Q: What is the target, and where is the site?

A: It is an acyl-CoA thioesterase from Aliidongia. The site combines nonpolar and charged residues from helices, nearby strands and the C-terminal tail. Every structure and binding outcome here is computed, and none is measured.

Q: The target sequence is: MSSAGFAPPALDPTDRASYHDWVEDVLRYGDVDRQNHVNNVVFASFFENGRVHFLDTVVRPLIEPTDLFALVKITVEFRHEMHHPGTAAVGTRLARLGRSSVAFAQGLFNEGRCVAIAESIVVLMDGENRKSKPWPDEAAVVLQRLADGAA

The starting minibinder, of 94 residues, is: MRERVRLRAVVEVGGRRLTLTLEIDDVSPEERRKLEGAFKIAVFFFRFALQRGEPTREDLEDILEILRAYLSGGLRPYAQEIVDALERALREAR

Folding the sequences together gives this model.
Amino acid sequence: MSSAGFAPPALDPTDRASYHDWVEDVLRYGDVDRQNHVNNVVFASFFENGRVHFLDTVVRPLIEPTDLFALVKITVEFRHEMHHPGTAAVGTRLARLGRSSVAFAQGLFNEGRCVAIAESIVVLMDGENRKSKPWPDEAAVVLQRLADGAA
Amino acid sequence: MRERVRLRAVVEVGGRRLTLTLEIDDVSPEERRKLEGAFKIAVFFFRFALQRGEPTREDLEDILEILRAYLSGGLRPYAQEIVDALERALREAR
Repeated sequence: MSSAGFAPPALDPTDRASYHDWVEDVLRYGDVDRQNHVNNVVFASFFENGRVHFLDTVVRPLIEPTDLFALVKITVEFRHEMHHPGTAAVGTRLARLGRSSVAFAQGLFNEGRCVAIAESIVVLMDGENRKSKPWPDEAAVVLQRLADGAA
Repeated sequence: MRERVRLRAVVEVGGRRLTLTLEIDDVSPEERRKLEGAFKIAVFFFRFALQRGEPTREDLEDILEILRAYLSGGLRPYAQEIVDALERALREAR
């Protein structure tokens, strides 16, 4: 049975035009190994900054102040090494909305090229009992529109 | 606590550079956060419309509807003010 209904458009995760929420960070001397390669763990922290920026700015006002987010899955494709000095820019968009979750698609850019892409799933949690909870109805409408894009 | 909120974004699409600004007085910190989110949502969809060419009346009406779903209570009238800022940016870029 194919999924009927509204499917999000396919986007090229390596294209800057796929993303509309951006965070830029400066690469630190401490981020590199002896060969001047930025540690792969540091890539994940850049992606985290992008997710946090989107969640804090857009999503947080739609939910209870005590609600929490939990990262439950992240997949990273490393495409190119980064070197100090320089900057890293993370683009973020919503890819899908679940009942209690949201999937992000992200690209990491350095020196004008995509050096990594990521997909991740974040779950909305009740801050008191730490169990997942569904998005409030009003939040789900807005978040679904953001996941669907301008269509 | 009451404060002034300045909402500002620069959108660059297809060689066009549009500056969007809006000032809103007398808002609480919680209201500020909600207005900042609404403005970001508006800019997000506005950028999509610009990528397809000139934003249509229907594009702006869709943005207004989304903002009215995002904003509630005393903040809901600001949905139109945000859309007015988008229209102003379009006029100034011509």

Each design makes substitutions in the binder and is compared with the current lead, initially this sequence. Binder Lys34 hydrogen-bonds to the target's Pro61 backbone, and Tyr70 to its Val58 backbone while touching Leu62 and Val142. How does glutamine in place of both alter recognition?

A: Predicted recognition worsens, and the binder has no reliable placement. Glutamine may be too short to keep those contacts, though either substitution could be responsible.

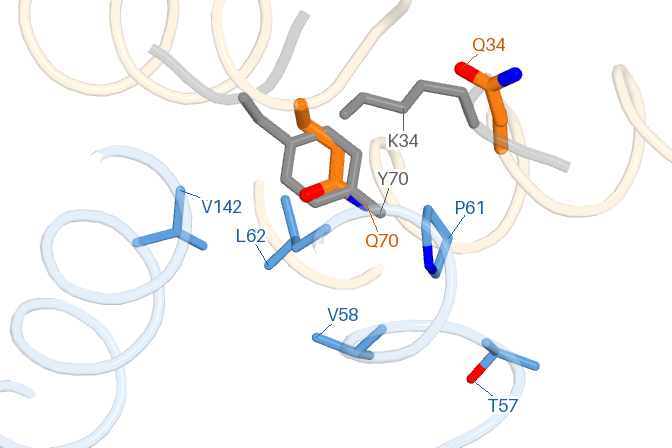
Glutamine in place of Lys34 and Tyr70, with old side chains gray, new ones orange and target residues, including Val58 and Pro61, blue. Only one of the repeated predictions is pictured each time, with dashes for its possible hydrogen bonds; a bond that most other predictions lack is treated as absent in the text.

Q: Binder Lys40 forms a salt bridge with target Asp21 and rests on Thr57. Is a design with histidine there predicted to bind more strongly?

A: No, it appears to bind more weakly, with an uncertain pose. Histidine, shorter and mostly uncharged, probably cannot maintain the bridge.

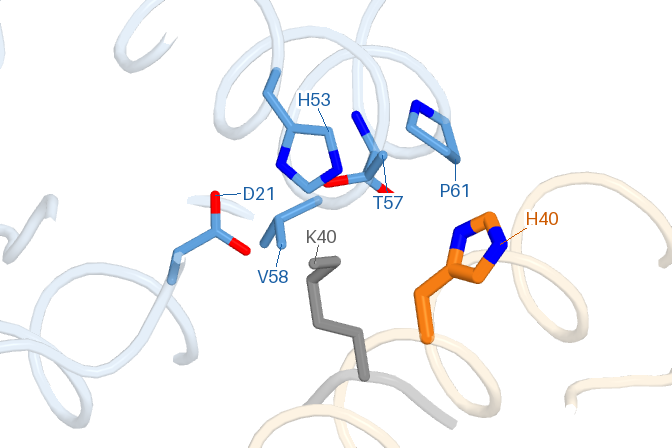
Histidine in place of Lys40, with target Asp21 and Thr57.

Q: Binder Gly37 grazes target Thr57, and Asp62 grazes target Arg145. Good or bad for binding: leucine in place of Gly37 and isoleucine in place of Asp62?

A: Bad, in the prediction, and no dependable pose emerges. Leucine might crowd the target helix, while isoleucine removes a negative charge near Arg145.

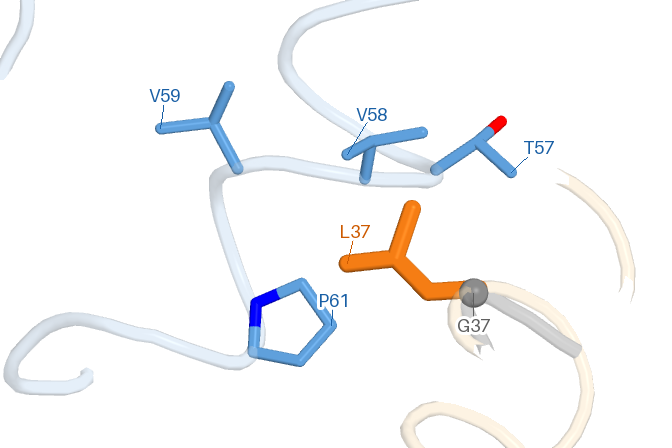
Leucine in place of Gly37, overlaid on the earlier pose, with target Thr57 and Val58.

Q: How does threonine in place of Gly37 alone, beside target Thr57, alter recognition?

A: Modelled recognition worsens, again without a clear pose. This suggests that the close approach leaves little room for a side chain.

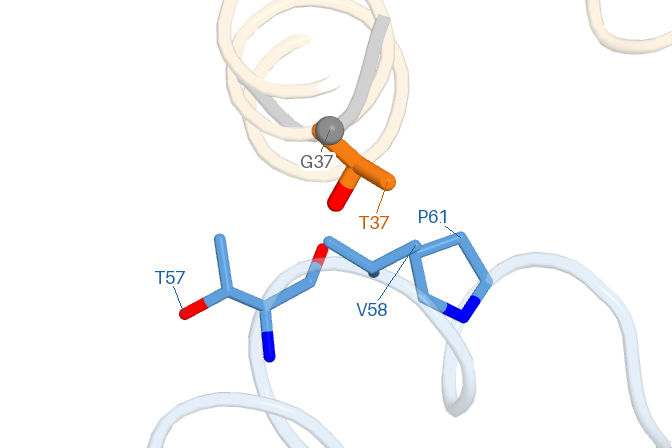
Threonine in place of Gly37, overlaid on the earlier pose, with target Thr57 and Pro61.

Q: Binder Gln51 just brushes target Ala17. Is leucine in its place predicted to strengthen binding?

A: No, it appears comparable, so the current lead stays. Leucine finds no lasting contact, and binder Lys34 loses its hydrogen bond to target Pro61, which seemingly matters little.

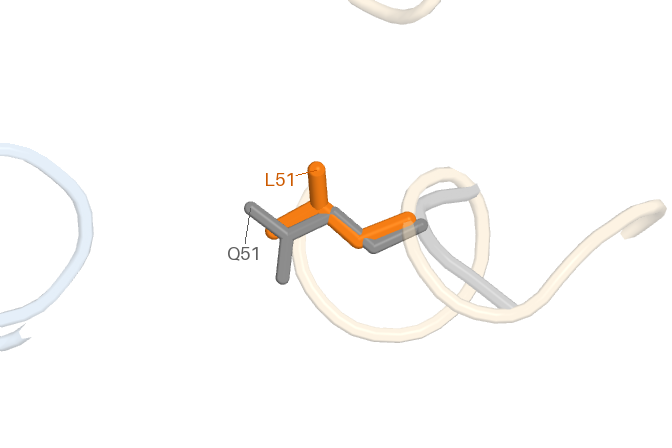
Leucine in place of Gln51, with the old binder overlaid on the new pose and no target residue close enough to draw.

Q: Good or bad: serine in place of Lys40, the partner of target Asp21, with arginine in place of Tyr70, which bonds to target Val58?

A: Bad for predicted binding, with no trustworthy placement. Losing the salt bridge, the aromatic packing or both could explain it.

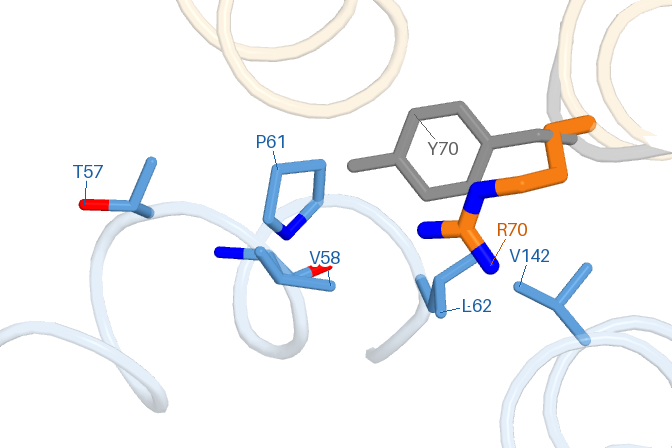
Arginine in place of Tyr70, overlaid on the earlier pose, with target Val58, Leu62 and Val142.

Q: Binder Phe45 lies against target Arg145, Leu146 and Gly149. How does serine in its place alter recognition?

A: Predicted recognition is about unchanged, and serine is not kept. It makes no steady contact, the binder shifts, and its Lys34 loses the backbone bond. The contacts don't explain why the ring is dispensable here.

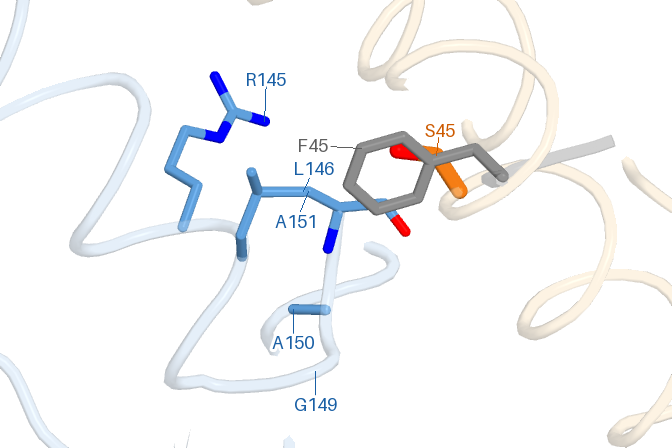
Serine in place of Phe45, with target Arg145, Leu146 and Gly149.

Q: Binder Lys40 pairs with target Asp21, and Phe48 covers target Gly149 and Ala150. Is stronger binding predicted with glutamate in place of Lys40 and tyrosine in place of Phe48?

A: No, it appears weaker, and the pose is unresolved. Glutamate probably repels Asp21, but tyrosine's share cannot be separated.

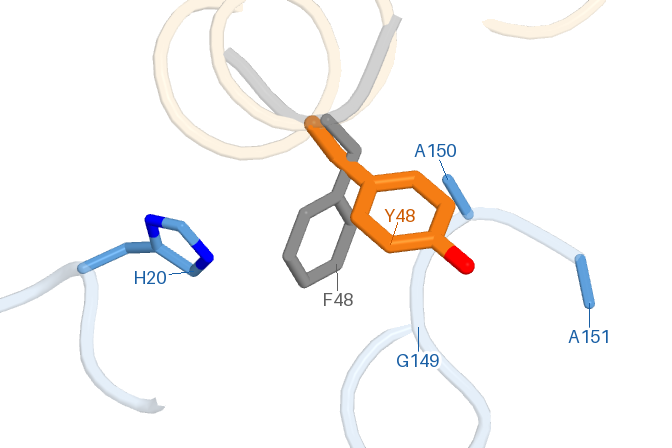
Tyrosine in place of Phe48, overlaid on the earlier pose, with target His20, Gly149 and Ala150.

Q: Binder Phe44 sits against target His20 and Leu146. Good or bad: leucine in its place?

A: Neither, as predicted, so the current lead stands. Leucine may supply enough nonpolar surface, but the pose is too uncertain to say.

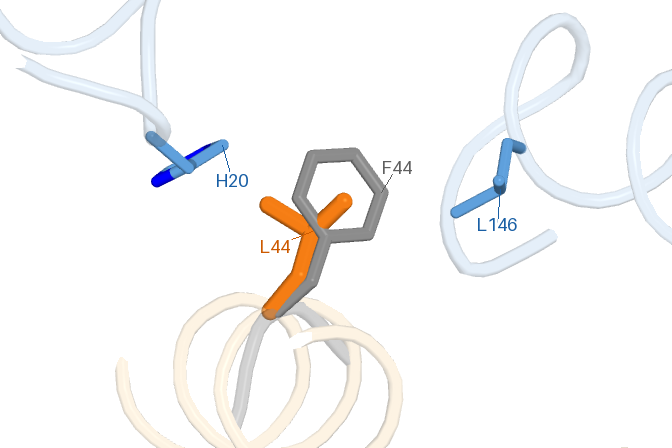
Leucine in place of Phe44, overlaid on the earlier pose, with target His20 and Leu146.

Q: Ala69, in the binder's second helix, scarcely reaches target Val142. How does arginine in its place alter recognition?

A: Predicted recognition improves, and this becomes the current lead. Arginine lies against target Val141, despite the like charge of Arg145 nearby. The binder shifts: its Phe45 and Asp62 meet target Ala151, its Ile66 takes over from Tyr70 on target Val142, and its Lys34 loses the backbone bond. The longer reach and new seating may both help.

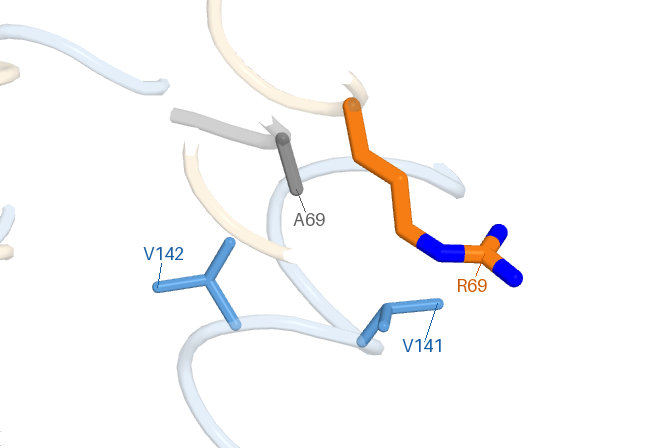
Arginine in place of Ala69, with target Val141 and Val142.

Q: Binder Lys40 now touches target Thr57, and Phe45 touches target Arg145, Leu146, Ala150 and Ala151. Is stronger binding predicted with serine in place of Lys40 and tyrosine in place of Phe45?

A: No, it appears far weaker, with no convincing pose. Losing lysine's reach and charge may hurt, as might burying tyrosine's hydroxyl.

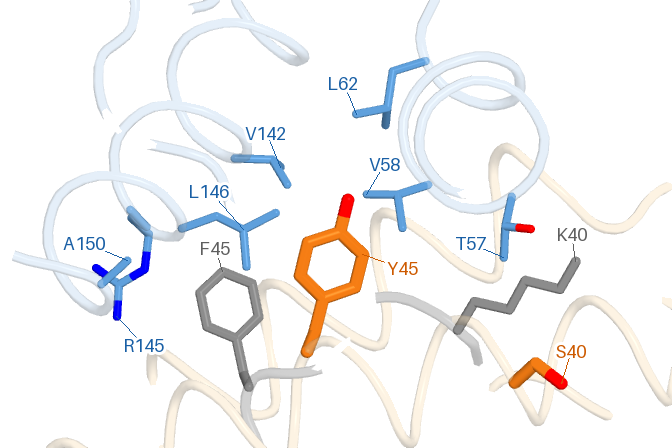
Serine in place of Lys40 and tyrosine in place of Phe45, with target Thr57, Arg145 and Leu146.

Q: Binder Ile41 skims target Val58 and Val142, while Ile66 presses on target Val142 and Arg145. Good or bad: valine in place of both?

A: Good, by a large predicted margin, and both join the current lead. Val41 only grazes target Val58, while Val66 keeps its partners and adds target Ala151. Smaller nonpolar side chains may let the helices settle more snugly, though neither substitution can be credited alone.

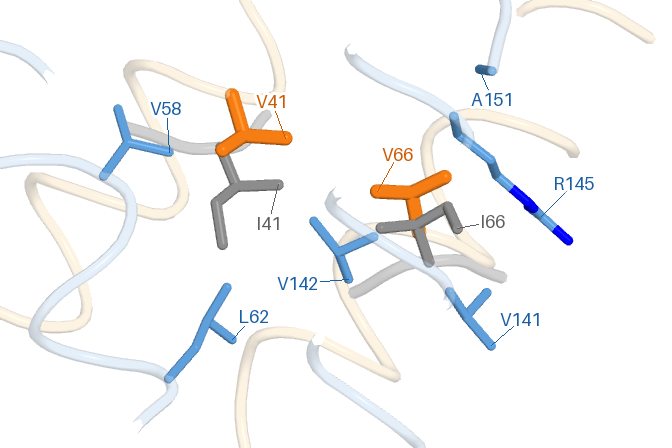
Valine in place of Ile41 and Ile66, with target Val58, Val142, Arg145 and Ala151.

Q: Binder Asp62 rests on target Ala151. How does glutamate in its place alter recognition?

A: Computed recognition worsens. Glutamate leaves Ala151 and only brushes target Arg145, although binder Phe44 gains contact with target Asp21 and Phe54. Since the charge is the same, the extra length probably fits poorly.

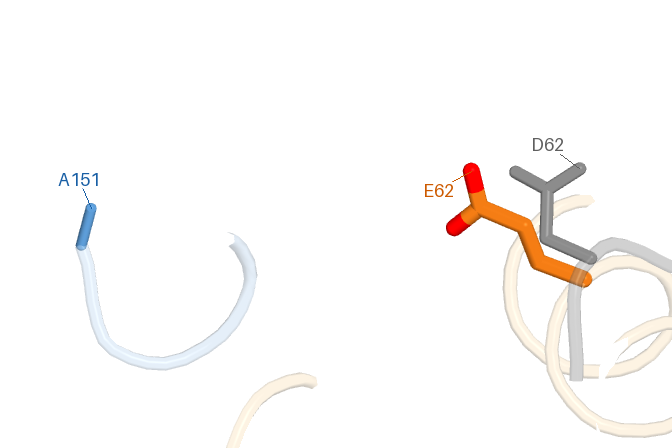
Glutamate in place of Asp62, with target Ala151.

Q: Binder Phe48 touches target His20 and Gly149, and Arg69 now forms a salt bridge with target Glu138 while touching Val141. Is stronger binding predicted with tryptophan in place of Phe48 and alanine in place of Arg69?

A: No, it appears weaker. Tryptophan keeps the same partners, but alanine hardly reaches the target, and binder Val66 loses target Val142. The missing bridge is a plausible cause, though tryptophan may contribute.

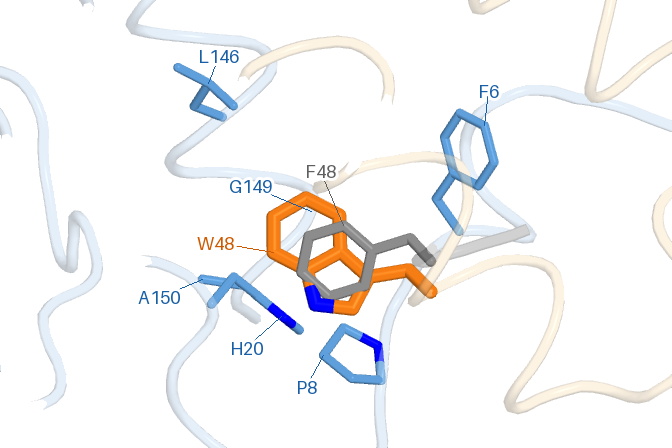
Tryptophan in place of Phe48, with target His20 and Gly149.

Q: Good or bad: tyrosine in place of Phe48, on target His20 and Gly149, with methionine in place of Gln51, which grazes target Ala17 and His20?

A: Very bad for predicted binding, and the placement becomes doubtful. The added hydroxyl may be hard to accommodate, or methionine may suit this polar edge poorly.

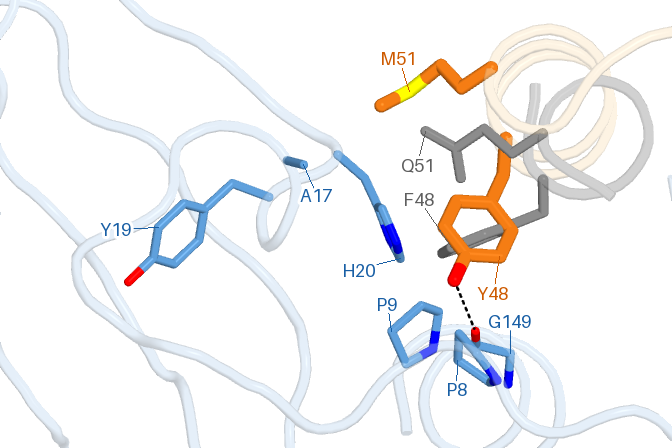
Tyrosine in place of Phe48 and methionine in place of Gln51, with target Ala17, His20 and Gly149.

Q: Binder Asp62 touches target Ala151, and Glu65 forms a salt bridge with target Arg145. How do tyrosine in place of Asp62 and glutamine in place of Glu65 alter recognition?

A: Predicted recognition worsens. Tyrosine leans on Arg145, but glutamine has no steady partner. Binder Phe45 loses target Ala150 and Ala151, and Val66 loses target Val142. Removing negative charge beside Arg145 and adding bulk may both cost something.

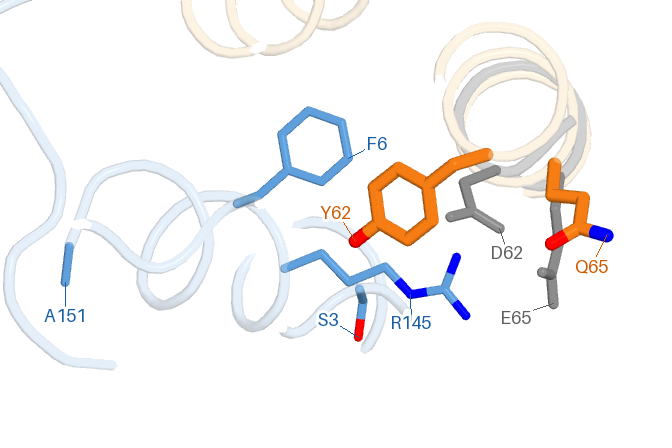
Tyrosine in place of Asp62 and glutamine in place of Glu65, with target Arg145 and Ala151.

Q: Glu81, in the binder's third helix, has no lasting target contact. Is aspartate in its place predicted to strengthen binding?

A: Yes, the design appears to bind far more strongly and becomes the current lead. Asp81 has no steady contact either, but binder Phe44 gains target Asp21, Phe54 and Val58. The effect is presumably indirect, and the contacts don't reveal how it arises.

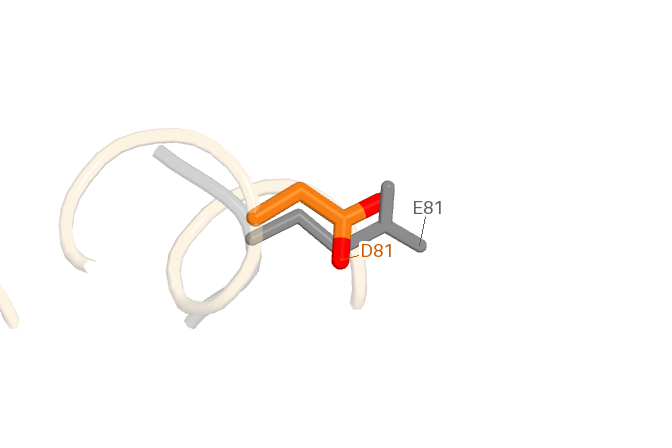
Aspartate in place of Glu81, with no target residue close enough to draw.

Q: Binder Phe45 spans target Arg145, Leu146 and the tail, while Arg69 engages target Glu138 and Val141. Good or bad: aspartate in place of Phe45 and alanine in place of Arg69?

A: Bad, by prediction. Aspartate forms a salt bridge with Arg145 and alanine still touches Val141, but their other contacts go. Elsewhere in the binder, Val41 and Phe48 gain packing, Phe44 and Asp62 lose some, and Arg52 loses a hydrogen bond to target Gly149. The gains apparently cannot repay the losses.

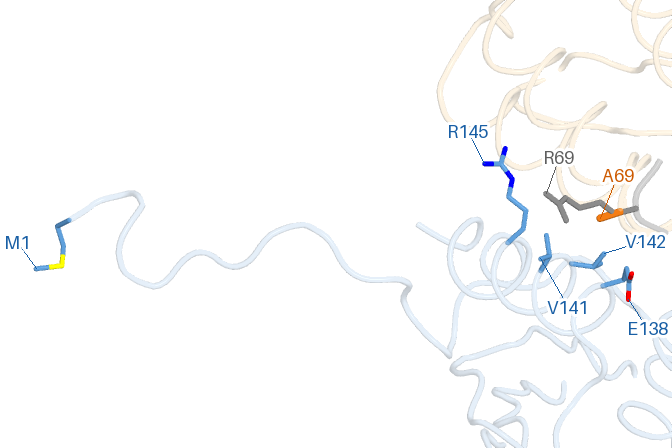
Alanine in place of Arg69, with target Glu138, Val141 and Arg145.

Q: Which design is best overall?

A: The one carrying Val41, Val66, Arg69 and Asp81, predicted to bind far better than the start, with a confidently modelled interface.

Its sequence is: MRERVRLRAVVEVGGRRLTLTLEIDDVSPEERRKLEGAFKVAVFFFRFALQRGEPTREDLEDILEVLRRYLSGGLRPYAQDIVDALERALREAR

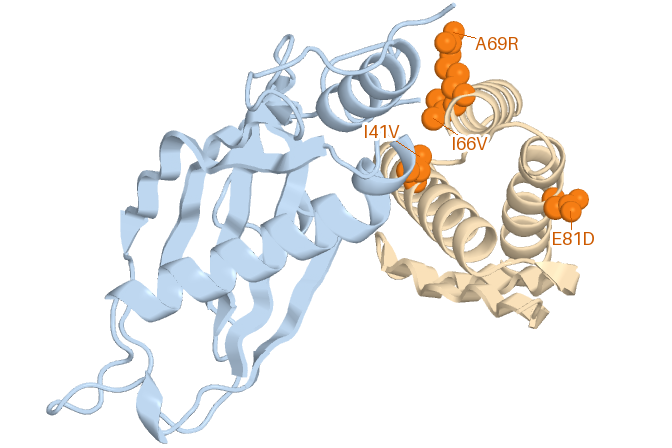
The final complex, with the target pale blue, the binder pale orange and side chains that differ from the start as orange spheres.

Q: What does this target want from a binder?

A: The predictions favor a nonpolar face bordered by matching charges. On the binder's first helix, Phe44, Phe45 and Phe48 surround target Leu146 and extend to His20 and the tail. Binder Lys40 supplies a long, positive partner for target Asp21, while Gln51 and Arg52 hydrogen-bond to the target's backbone.

On the second helix, they favor short Asp62 by target Ala151, compact Val66 (introduced together with Val41) by target Val142, and Arg69 reaching target Glu138. Binder Tyr70 lays its ring against target Val58, Pro61 and Leu62. The case for Tyr70 and Phe48 rests on contacts and paired substitutions, and the starting design tolerates leucine at 44 or serine at 45, so not every ring is clearly essential.

The predictions argue against enlarging Gly37, replacing Lys40 or lengthening Asp62. They also favor aspartate over glutamate at 81, a sign that small changes outside the interface can matter.